# Fitting a helical minibinder to a DUF3237 protein

A binding site that mixes greasy and charged side chains poses an awkward chemical problem. Covering the greasy ones pushes water away, which is favorable, but any polar group buried along with them needs a new partner. This site on a DUF3237 domain-containing protein from Actinomycetota had just such a mixture, with methionines, valines, a proline and a phenylalanine on its strands, arginines nearby and acidic residues in its loops.

Target sequence: MPELEHFCTIEARMSPRMVGRTPAGTRIDFAFQGVATGPHWEGERPVSGVDYATVRGDGNMDLDIRATIGEKRETVAYRATGVSVVKEDQSAEINELLTFQTGNEDLAWLNDRIGVAIGKGAEGQLNIEIYLVKR

Starting binder, 88 residues long: SRPVTEEDEKLLREVYEKLAEIVENYGTDKGKEAADKFRQLRDEMDKEDLEAYAPVVFYVAGDFLSDASEDTKNKVKEQNDLVNKAFN

All structures and binding effects described here were evaluated by computer modelling, and none was measured.

The binder met the target mainly through helices 2, 3 and 4. In each round, a script made one or more substitutions in the baseline, meaning the best design up to that point. Substitutions were carried forward only when the variant outranked that baseline.

## Round 1: V56E

Binder Val56, on helix 3, sat against the target's Val55, Met61 and Val86. With glutamate there, predicted affinity was far lower, and the binder could not be placed reliably. The likely cause was a charge pushed among nonpolar side chains that offered nothing to replace its water.

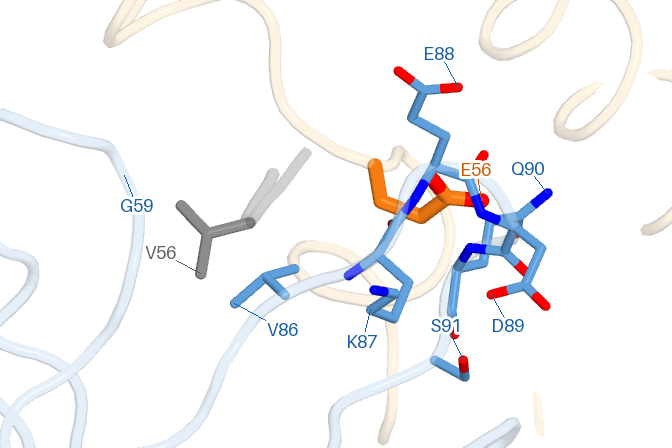
V56E overlaid on the earlier design's pose, with the old side chain gray, the new one orange and target residues, including Val86, Glu88 and Gln90, blue. These views use one predicted model apiece and draw its polar contacts as dashes; only those that persist from model to model count as bonds in the text.

## Round 2: F38L

On helix 2, the binder's Phe38 leaned on target Met18. Changing it to leucine was predicted to be neutral. Leucine still reached Met18, as binder Leu41 now did too, while binder Phe64 lost touch with target Pro16. An aromatic ring seemed unnecessary at position 38.

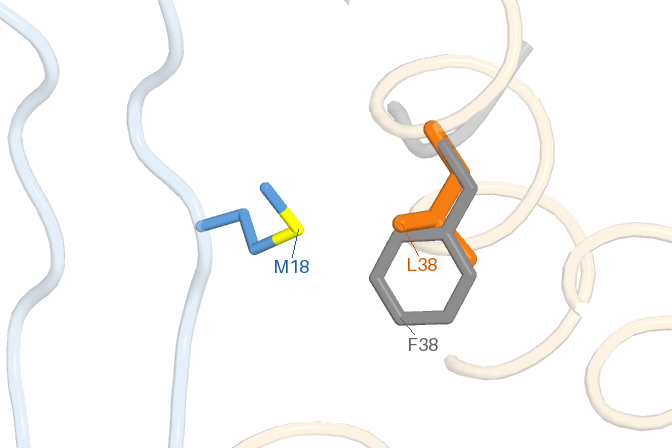
F38L beside target Met18.

## Round 3: F58Q

Binder Phe58, on helix 3, only grazed target Gln90. The glutamine variant ranked far worse and had no dependable binding geometry. So faint a contact did not explain the loss, although the ring may have supported the binder's own fold.

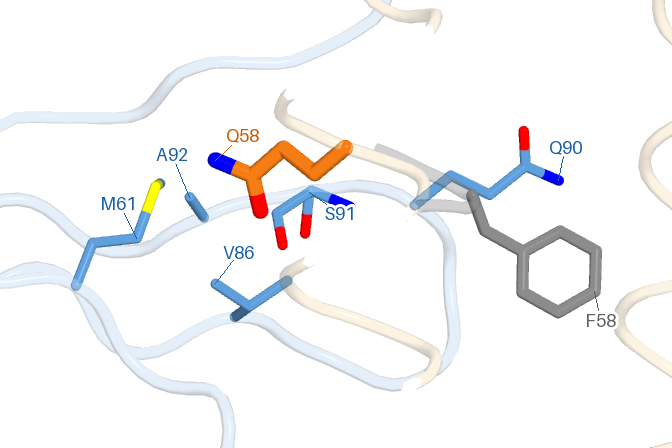
F58Q superimposed on the earlier design's pose, with target Met61, Val86 and Gln90.

## Round 4: F64V

Phe64, at the end of binder helix 3, rested on target Pro16. Valine was predicted to be strongly deleterious, and the complex became uncertain. Perhaps this small side chain left too much space unfilled in the starting design.

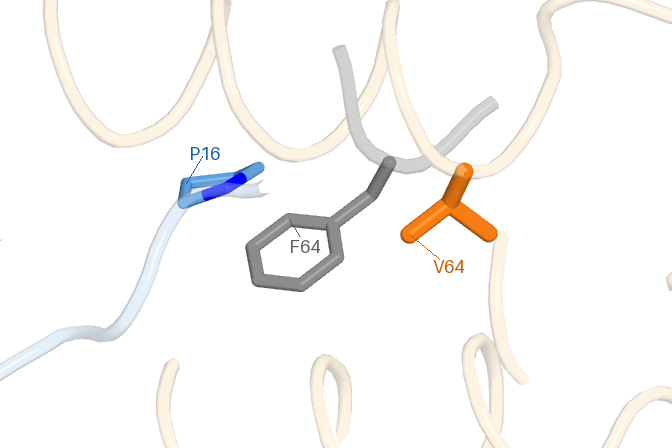
F64V next to target Pro16.

## Round 5: D49F+Y59L+F64M

Three residues of binder helix 3 changed together. Asp49 had formed a salt bridge with target Arg21, Phe64 had touched target Pro16, and Tyr59 had nestled among target Met14, Phe30, Met61, Ser91, Ala92 and Gly121.

Predicted affinity fell sharply, and no trustworthy arrangement emerged. Losing the well-surrounded tyrosine ring was a plausible cause, but its effect could not be separated from the other two.

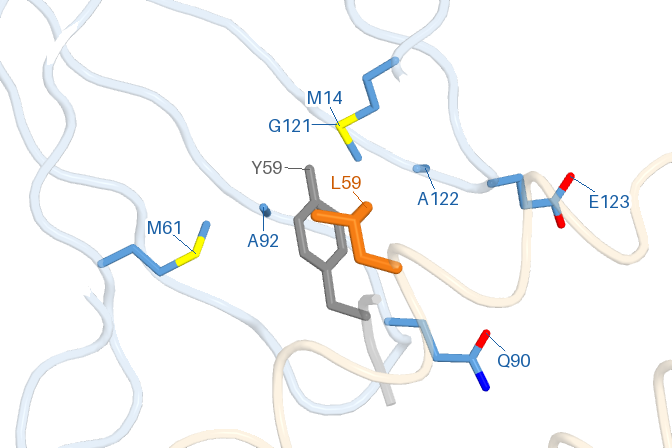
Y59L among target residues including Met14, Met61, Ala92 and Gly121.

## Round 6: Y59F

This substitution removed only the hydroxyl from binder Tyr59, in its pocket by target Phe30 and Met61. The variant ranked worse. Phenylalanine kept the same neighbors, and binder Phe58 settled against target Gln90, so the contacts gave no clear reason for the decline.

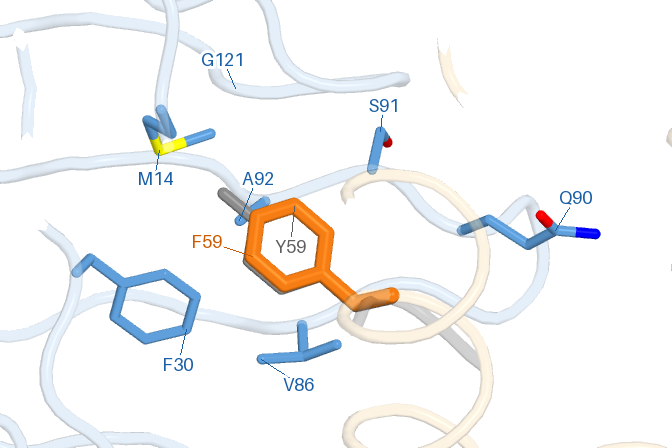
Y59F with target Met14, Phe30, Ser91, Ala92 and neighboring residues.

## Round 7: D63I

Binder Asp63, on helix 3, lay against target Pro16 and Gly124 and made a hydrogen bond to the Gly124 backbone. With isoleucine, predicted affinity was much higher, and this variant became the baseline.

Ile63 gave up the hydrogen bond, kept both neighbors and also reached target Met14 and Phe30. The aspartate had probably paid heavily for shedding water beside this nonpolar patch, more than its hydrogen bond returned. A hydrocarbon side chain could cover the patch without that cost.

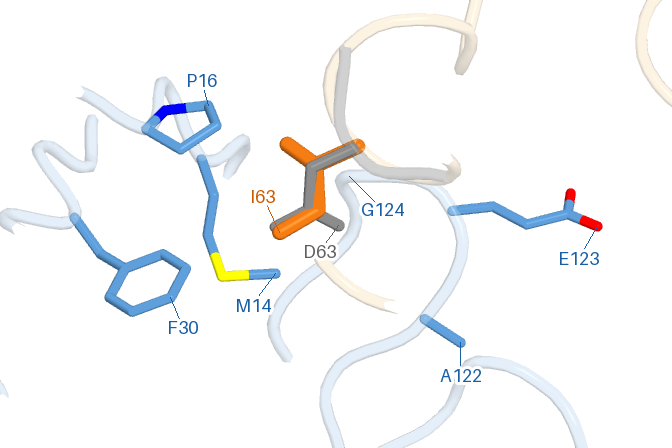
D63I alongside target Met14, Pro16, Phe30 and Gly124.

## Round 8: E33D

Glu33, on binder helix 2, formed a salt bridge with target Arg17. Shortening it to aspartate was predicted to be harmless. The bridge disappeared, leaving Asp33 just brushing target Met18. Meanwhile, binder Glu44 paired with target Arg21, and binder Lys37 moved its hydrogen bond from the backbone of target Val19 to that of Met18. Either the original bridge was worth little or these shifts made up for it.

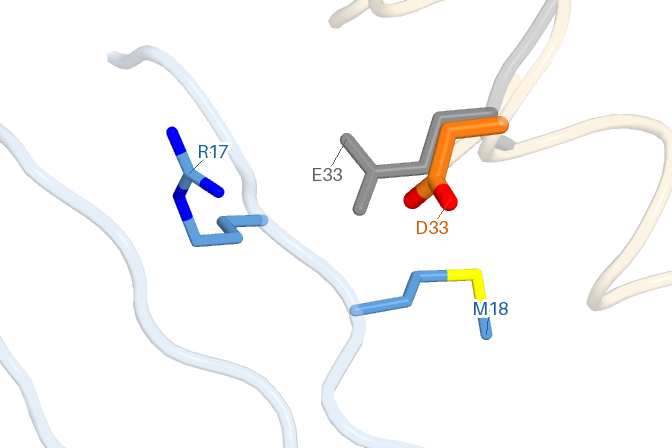
E33D near target Arg17 and Met18.

## Round 9: E33K+L41F+I63M

In the baseline, binder Glu33 paired with target Arg17, Leu41 touched target Arg21, and Ile63 covered the patch around target Pro16. The triple substitution left predicted affinity about the same.

Lys33 made no lasting contact, Phe41 spread across target Met18, Gly20 and Arg21, and Met63 kept isoleucine's partners. This suggested that another nonpolar residue could serve at 63, though gains and losses may have cancelled.

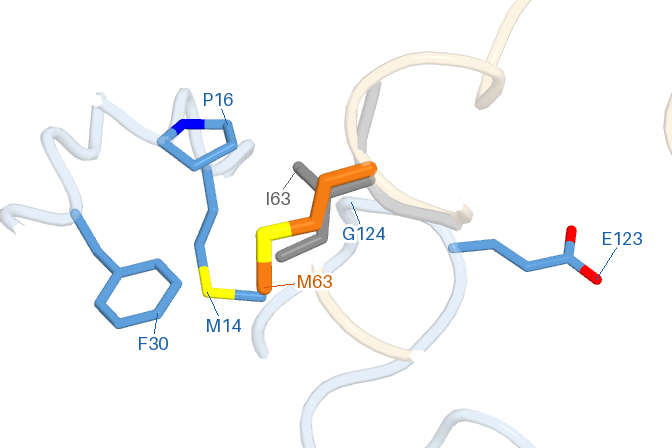
I63M with target Met14, Pro16, Phe30 and Gly124.

## Round 10: F64I

Binder Phe64, still resting on target Pro16, was changed to isoleucine. The substitution was predicted to be beneficial and joined D63I in the baseline.

Ile64 stayed on Pro16, and binder Lys30 gained a hydrogen bond to that proline's backbone. Isoleucine may have allowed a closer fit than the ring while filling more space than valine. Valine had been tested beside Asp63, however, so the neighboring residue could also account for the contrast.

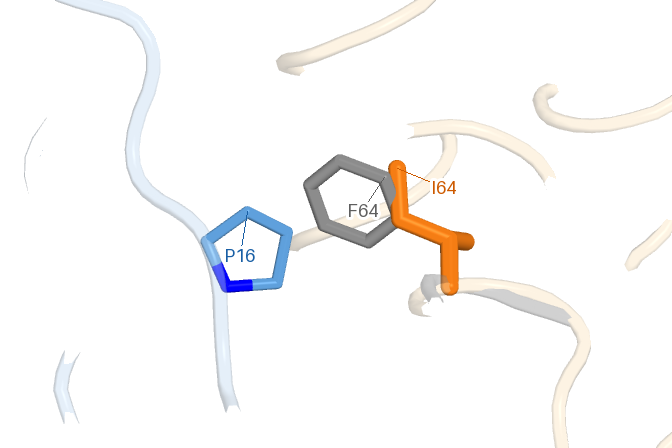
F64I next to target Pro16.

## Round 11: Y59T+D67R+K77Q

Binder Tyr59 filled its pocket by target Phe30, loop residue Asp67 formed a salt bridge with target Arg13, and Lys77 on helix 4 skimmed target Gln90. Replacing all three was predicted to be very harmful.

The binder's position was left unresolved. Threonine probably underfilled the pocket, and Arg67 may have repelled target Arg13, but neither effect was tested alone.

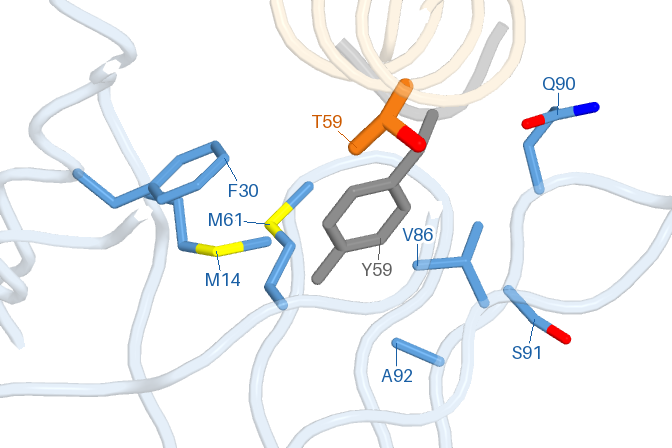
Y59T amid target residues including Phe30, Met61, Ser91 and Ala92.

## Round 12: Y59F

Binder Tyr59, touching target Phe30, Met61, Ser91, Ala92 and Gly121, lost its hydroxyl again, now with Ile63 and Ile64 in place. The variant ranked level with the baseline, so tyrosine stayed.

Phe59 held those contacts and added target Met14. Set beside round 6, this implied that the hydroxyl's value depended on the surrounding binder residues.

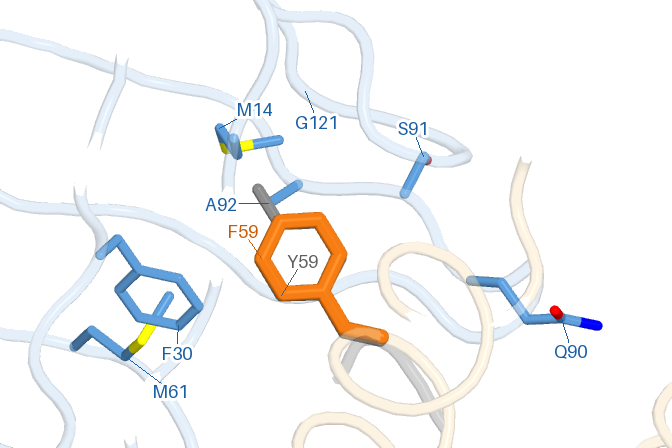
Y59F with target Met14, Phe30, Met61 and Gly121.

## Round 13: V60F+I63L+K73N

Binder Val60 sat on target Pro16, Met18 and Phe30, next to the patch covered by binder Ile63. On helix 4, Lys73 formed a salt bridge with target Glu123. This combination ranked far worse.

Phe60 touched target Pro16, Arg17, Met18 and Ile28 but not Phe30. Leu63 kept isoleucine's contacts, while Asn73 had no stable partner. Binder Lys30 traded its hydrogen bond to target Pro16 for one to Ser15, and binder Asn84 lost its bond to the target Glu88 backbone. The bulky ring may have shifted the whole interface, although the lost bridge or leucine's shape could also have contributed.

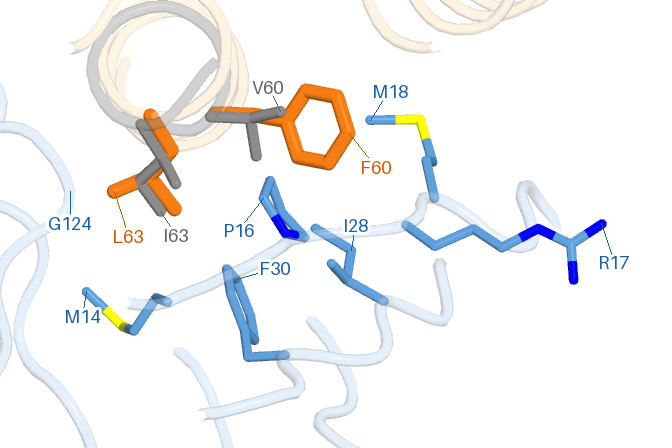
I63L and V60F with target Met14, Pro16, Met18, Ile28 and Phe30.

## Round 14: Y59N+I64K+V76S

Binder Tyr59 occupied its pocket, Ile64 lay on target Pro16, and Val76 on helix 4 made only glancing contact with target Gln90. With all three made polar or charged, predicted affinity was far lower, and the modelling settled on no credible complex. Lost nonpolar packing was the likely reason, with each substitution's share unknown.

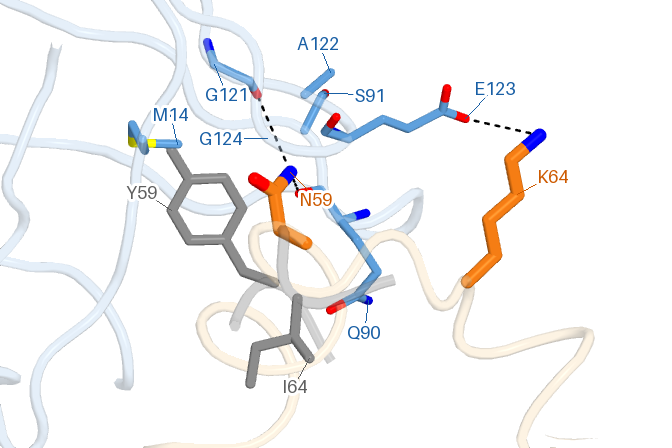
Y59N and I64K with target residues including Met14, Ser91, Gly121 and Gly124.

## Round 15: K30T

Lys30, on binder helix 2, hydrogen-bonded to the backbone of target Pro16 but also sat near the like charge of target Arg17. Threonine was predicted to be neutral. It simply rested against Pro16, so relief from repulsion may have balanced the missing bond.

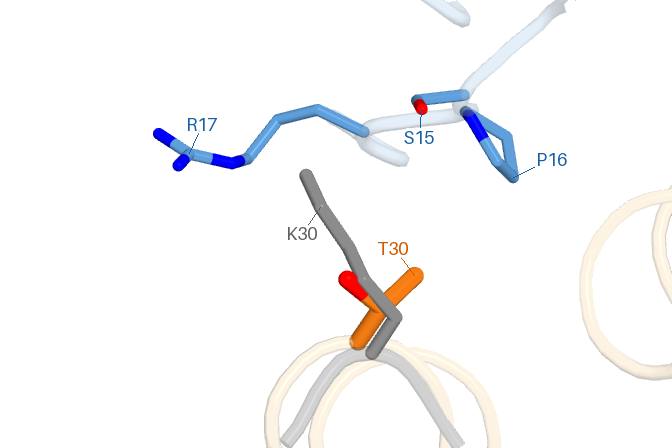
K30T near target Ser15, Pro16 and Arg17.

## Round 16: Y53F

Binder Tyr53, on helix 3, lay across target Thr26, Val55, Arg56 and Gly57. Removing its hydroxyl made little difference to predicted affinity. Phenylalanine touched the same residues, suggesting that the ring did most of the work.

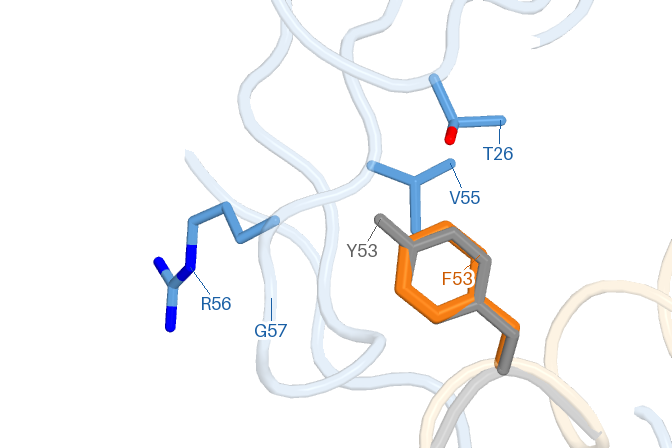
Y53F beside target Thr26, Val55, Arg56 and Gly57.

## Round 17: E44D+M45D+N88H

Binder Glu44 scarcely reached target Arg21, while Met45, in the following loop, leaned on it. At the binder's tail, Asn88 hydrogen-bonded to target Glu88. Together, the substitutions were predicted to be harmless.

Asp44 formed a salt bridge with Arg21, Asp45 let go of the target, and His88 kept the hydrogen bond while adding packing against Glu88. These looked like roughly even trades at the edges of the site.

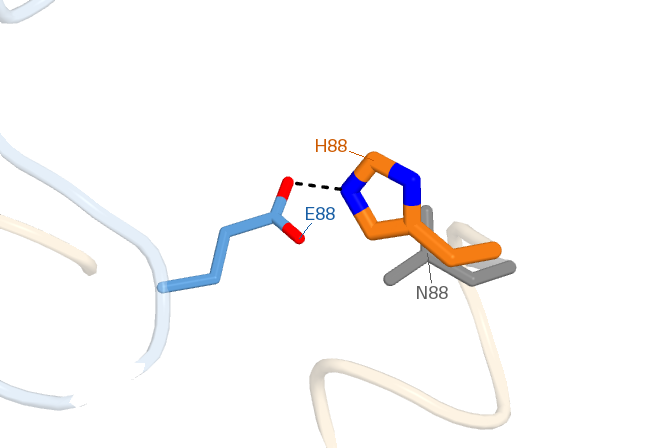
Binder substitution N88H next to target Glu88.

## Round 18: K77T

Lys77, on binder helix 4, had only slight contact with target Gln90. The threonine variant ranked about the same. Its contact was just as slight, consistent with a position that contributed little to the interface.

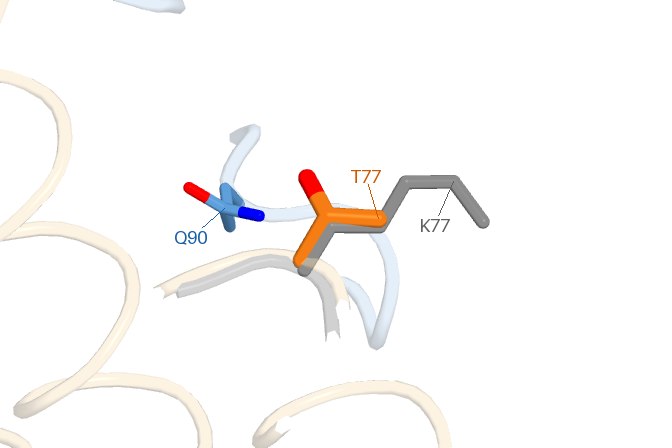
K77T near target Gln90.

## Round 19: K37F+E51R+G62S

Binder Lys37, on helix 2, lay along target Met18 and hydrogen-bonded to the backbone of target Val19. On helix 3, Glu51 had no consistent target partner, and Gly62 only brushed target Gln90, Glu123 and Gly124. Predicted affinity was higher with the three substitutions, and all entered the baseline.

Phe37 covered target Met18, Gly20 and Thr26, Arg51 formed a salt bridge with target Glu88, and Ser62 met target Gln90. Binder Lys30 and Glu33 also gained packing along the target's Pro16 to Met18 stretch. In exchange, binder Phe38 left target Met18, and binder Met45 and Asp49 left target Arg21.

A flat ring can lie close to a strand where glycine leaves room, and arginine complements an acidic loop. Any of the three new side chains could have helped, and none was tested separately.

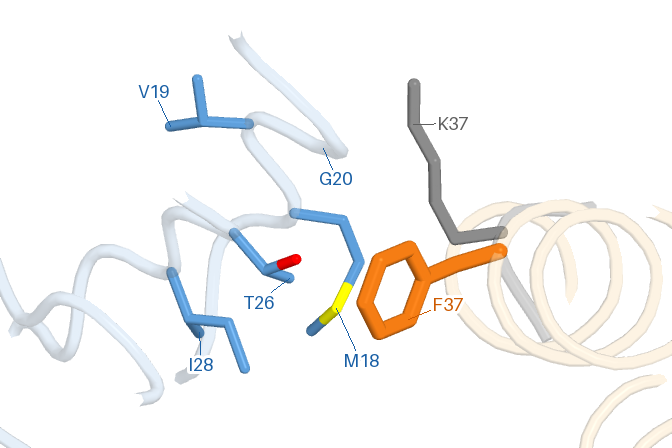
K37F with target Met18, Val19, Gly20, Thr26 and Ile28.

## The best design: K37F+E51R+G62S+D63I+F64I

The round 19 variant was the best of the series, and it ranked far better than the starting binder.

Its sequence: SRPVTEEDEKLLREVYEKLAEIVENYGTDKGKEAADFFRQLRDEMDKEDLRAYAPVVFYVASIILSDASEDTKNKVKEQNDLVNKAFN

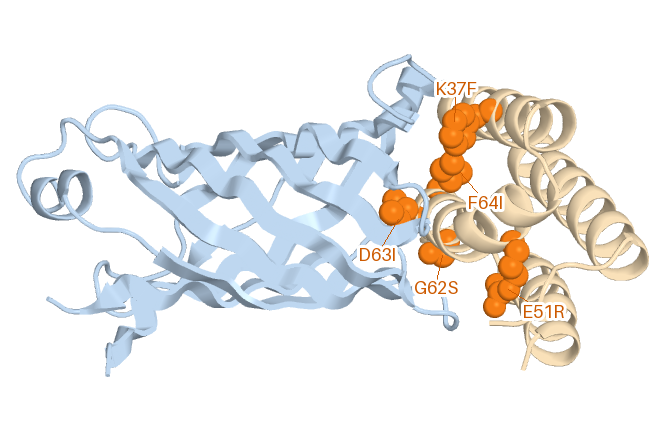
The whole final complex, with the target pale blue, the binder pale orange and the side chains that differ from the start shown as orange spheres.

## What this target wanted from a binder

The predictions favored a nonpolar face on binder helix 3, laid over target Met14, Pro16, Met18, Phe30 and Met61. The clearest gain came from replacing aspartate with isoleucine at binder position 63, even at the price of a hydrogen bond. Beside it, they favored isoleucine at 64, compact valines at 56 and 60, and an aromatic ring at 59, where tyrosine was safer than phenylalanine. Either ring served at 53.

Around that core, the top-ranked design placed binder Phe37 over target Met18 and Gly20, Arg51 by target Glu88 and Ser62 by target Gln90, a trio supported only as a group. Binder Glu33, Glu44 and Lys73 paired with target Arg17, Arg21 and Glu123 respectively, while binder Asn80 and Asn84 held the backbone of target Glu88. Much of the rim appeared forgiving, since single substitutions at binder positions 30, 33, 38 and 77 were predicted to be neutral.

The predictions argued against a buried charge at 56, glutamine in place of Phe58 despite its minimal target contact, and valine at 64, at least beside Asp63. Less directly, because the evidence came from combined substitutions, they also disfavored a nonaromatic residue at 59 and a bulky one at 60.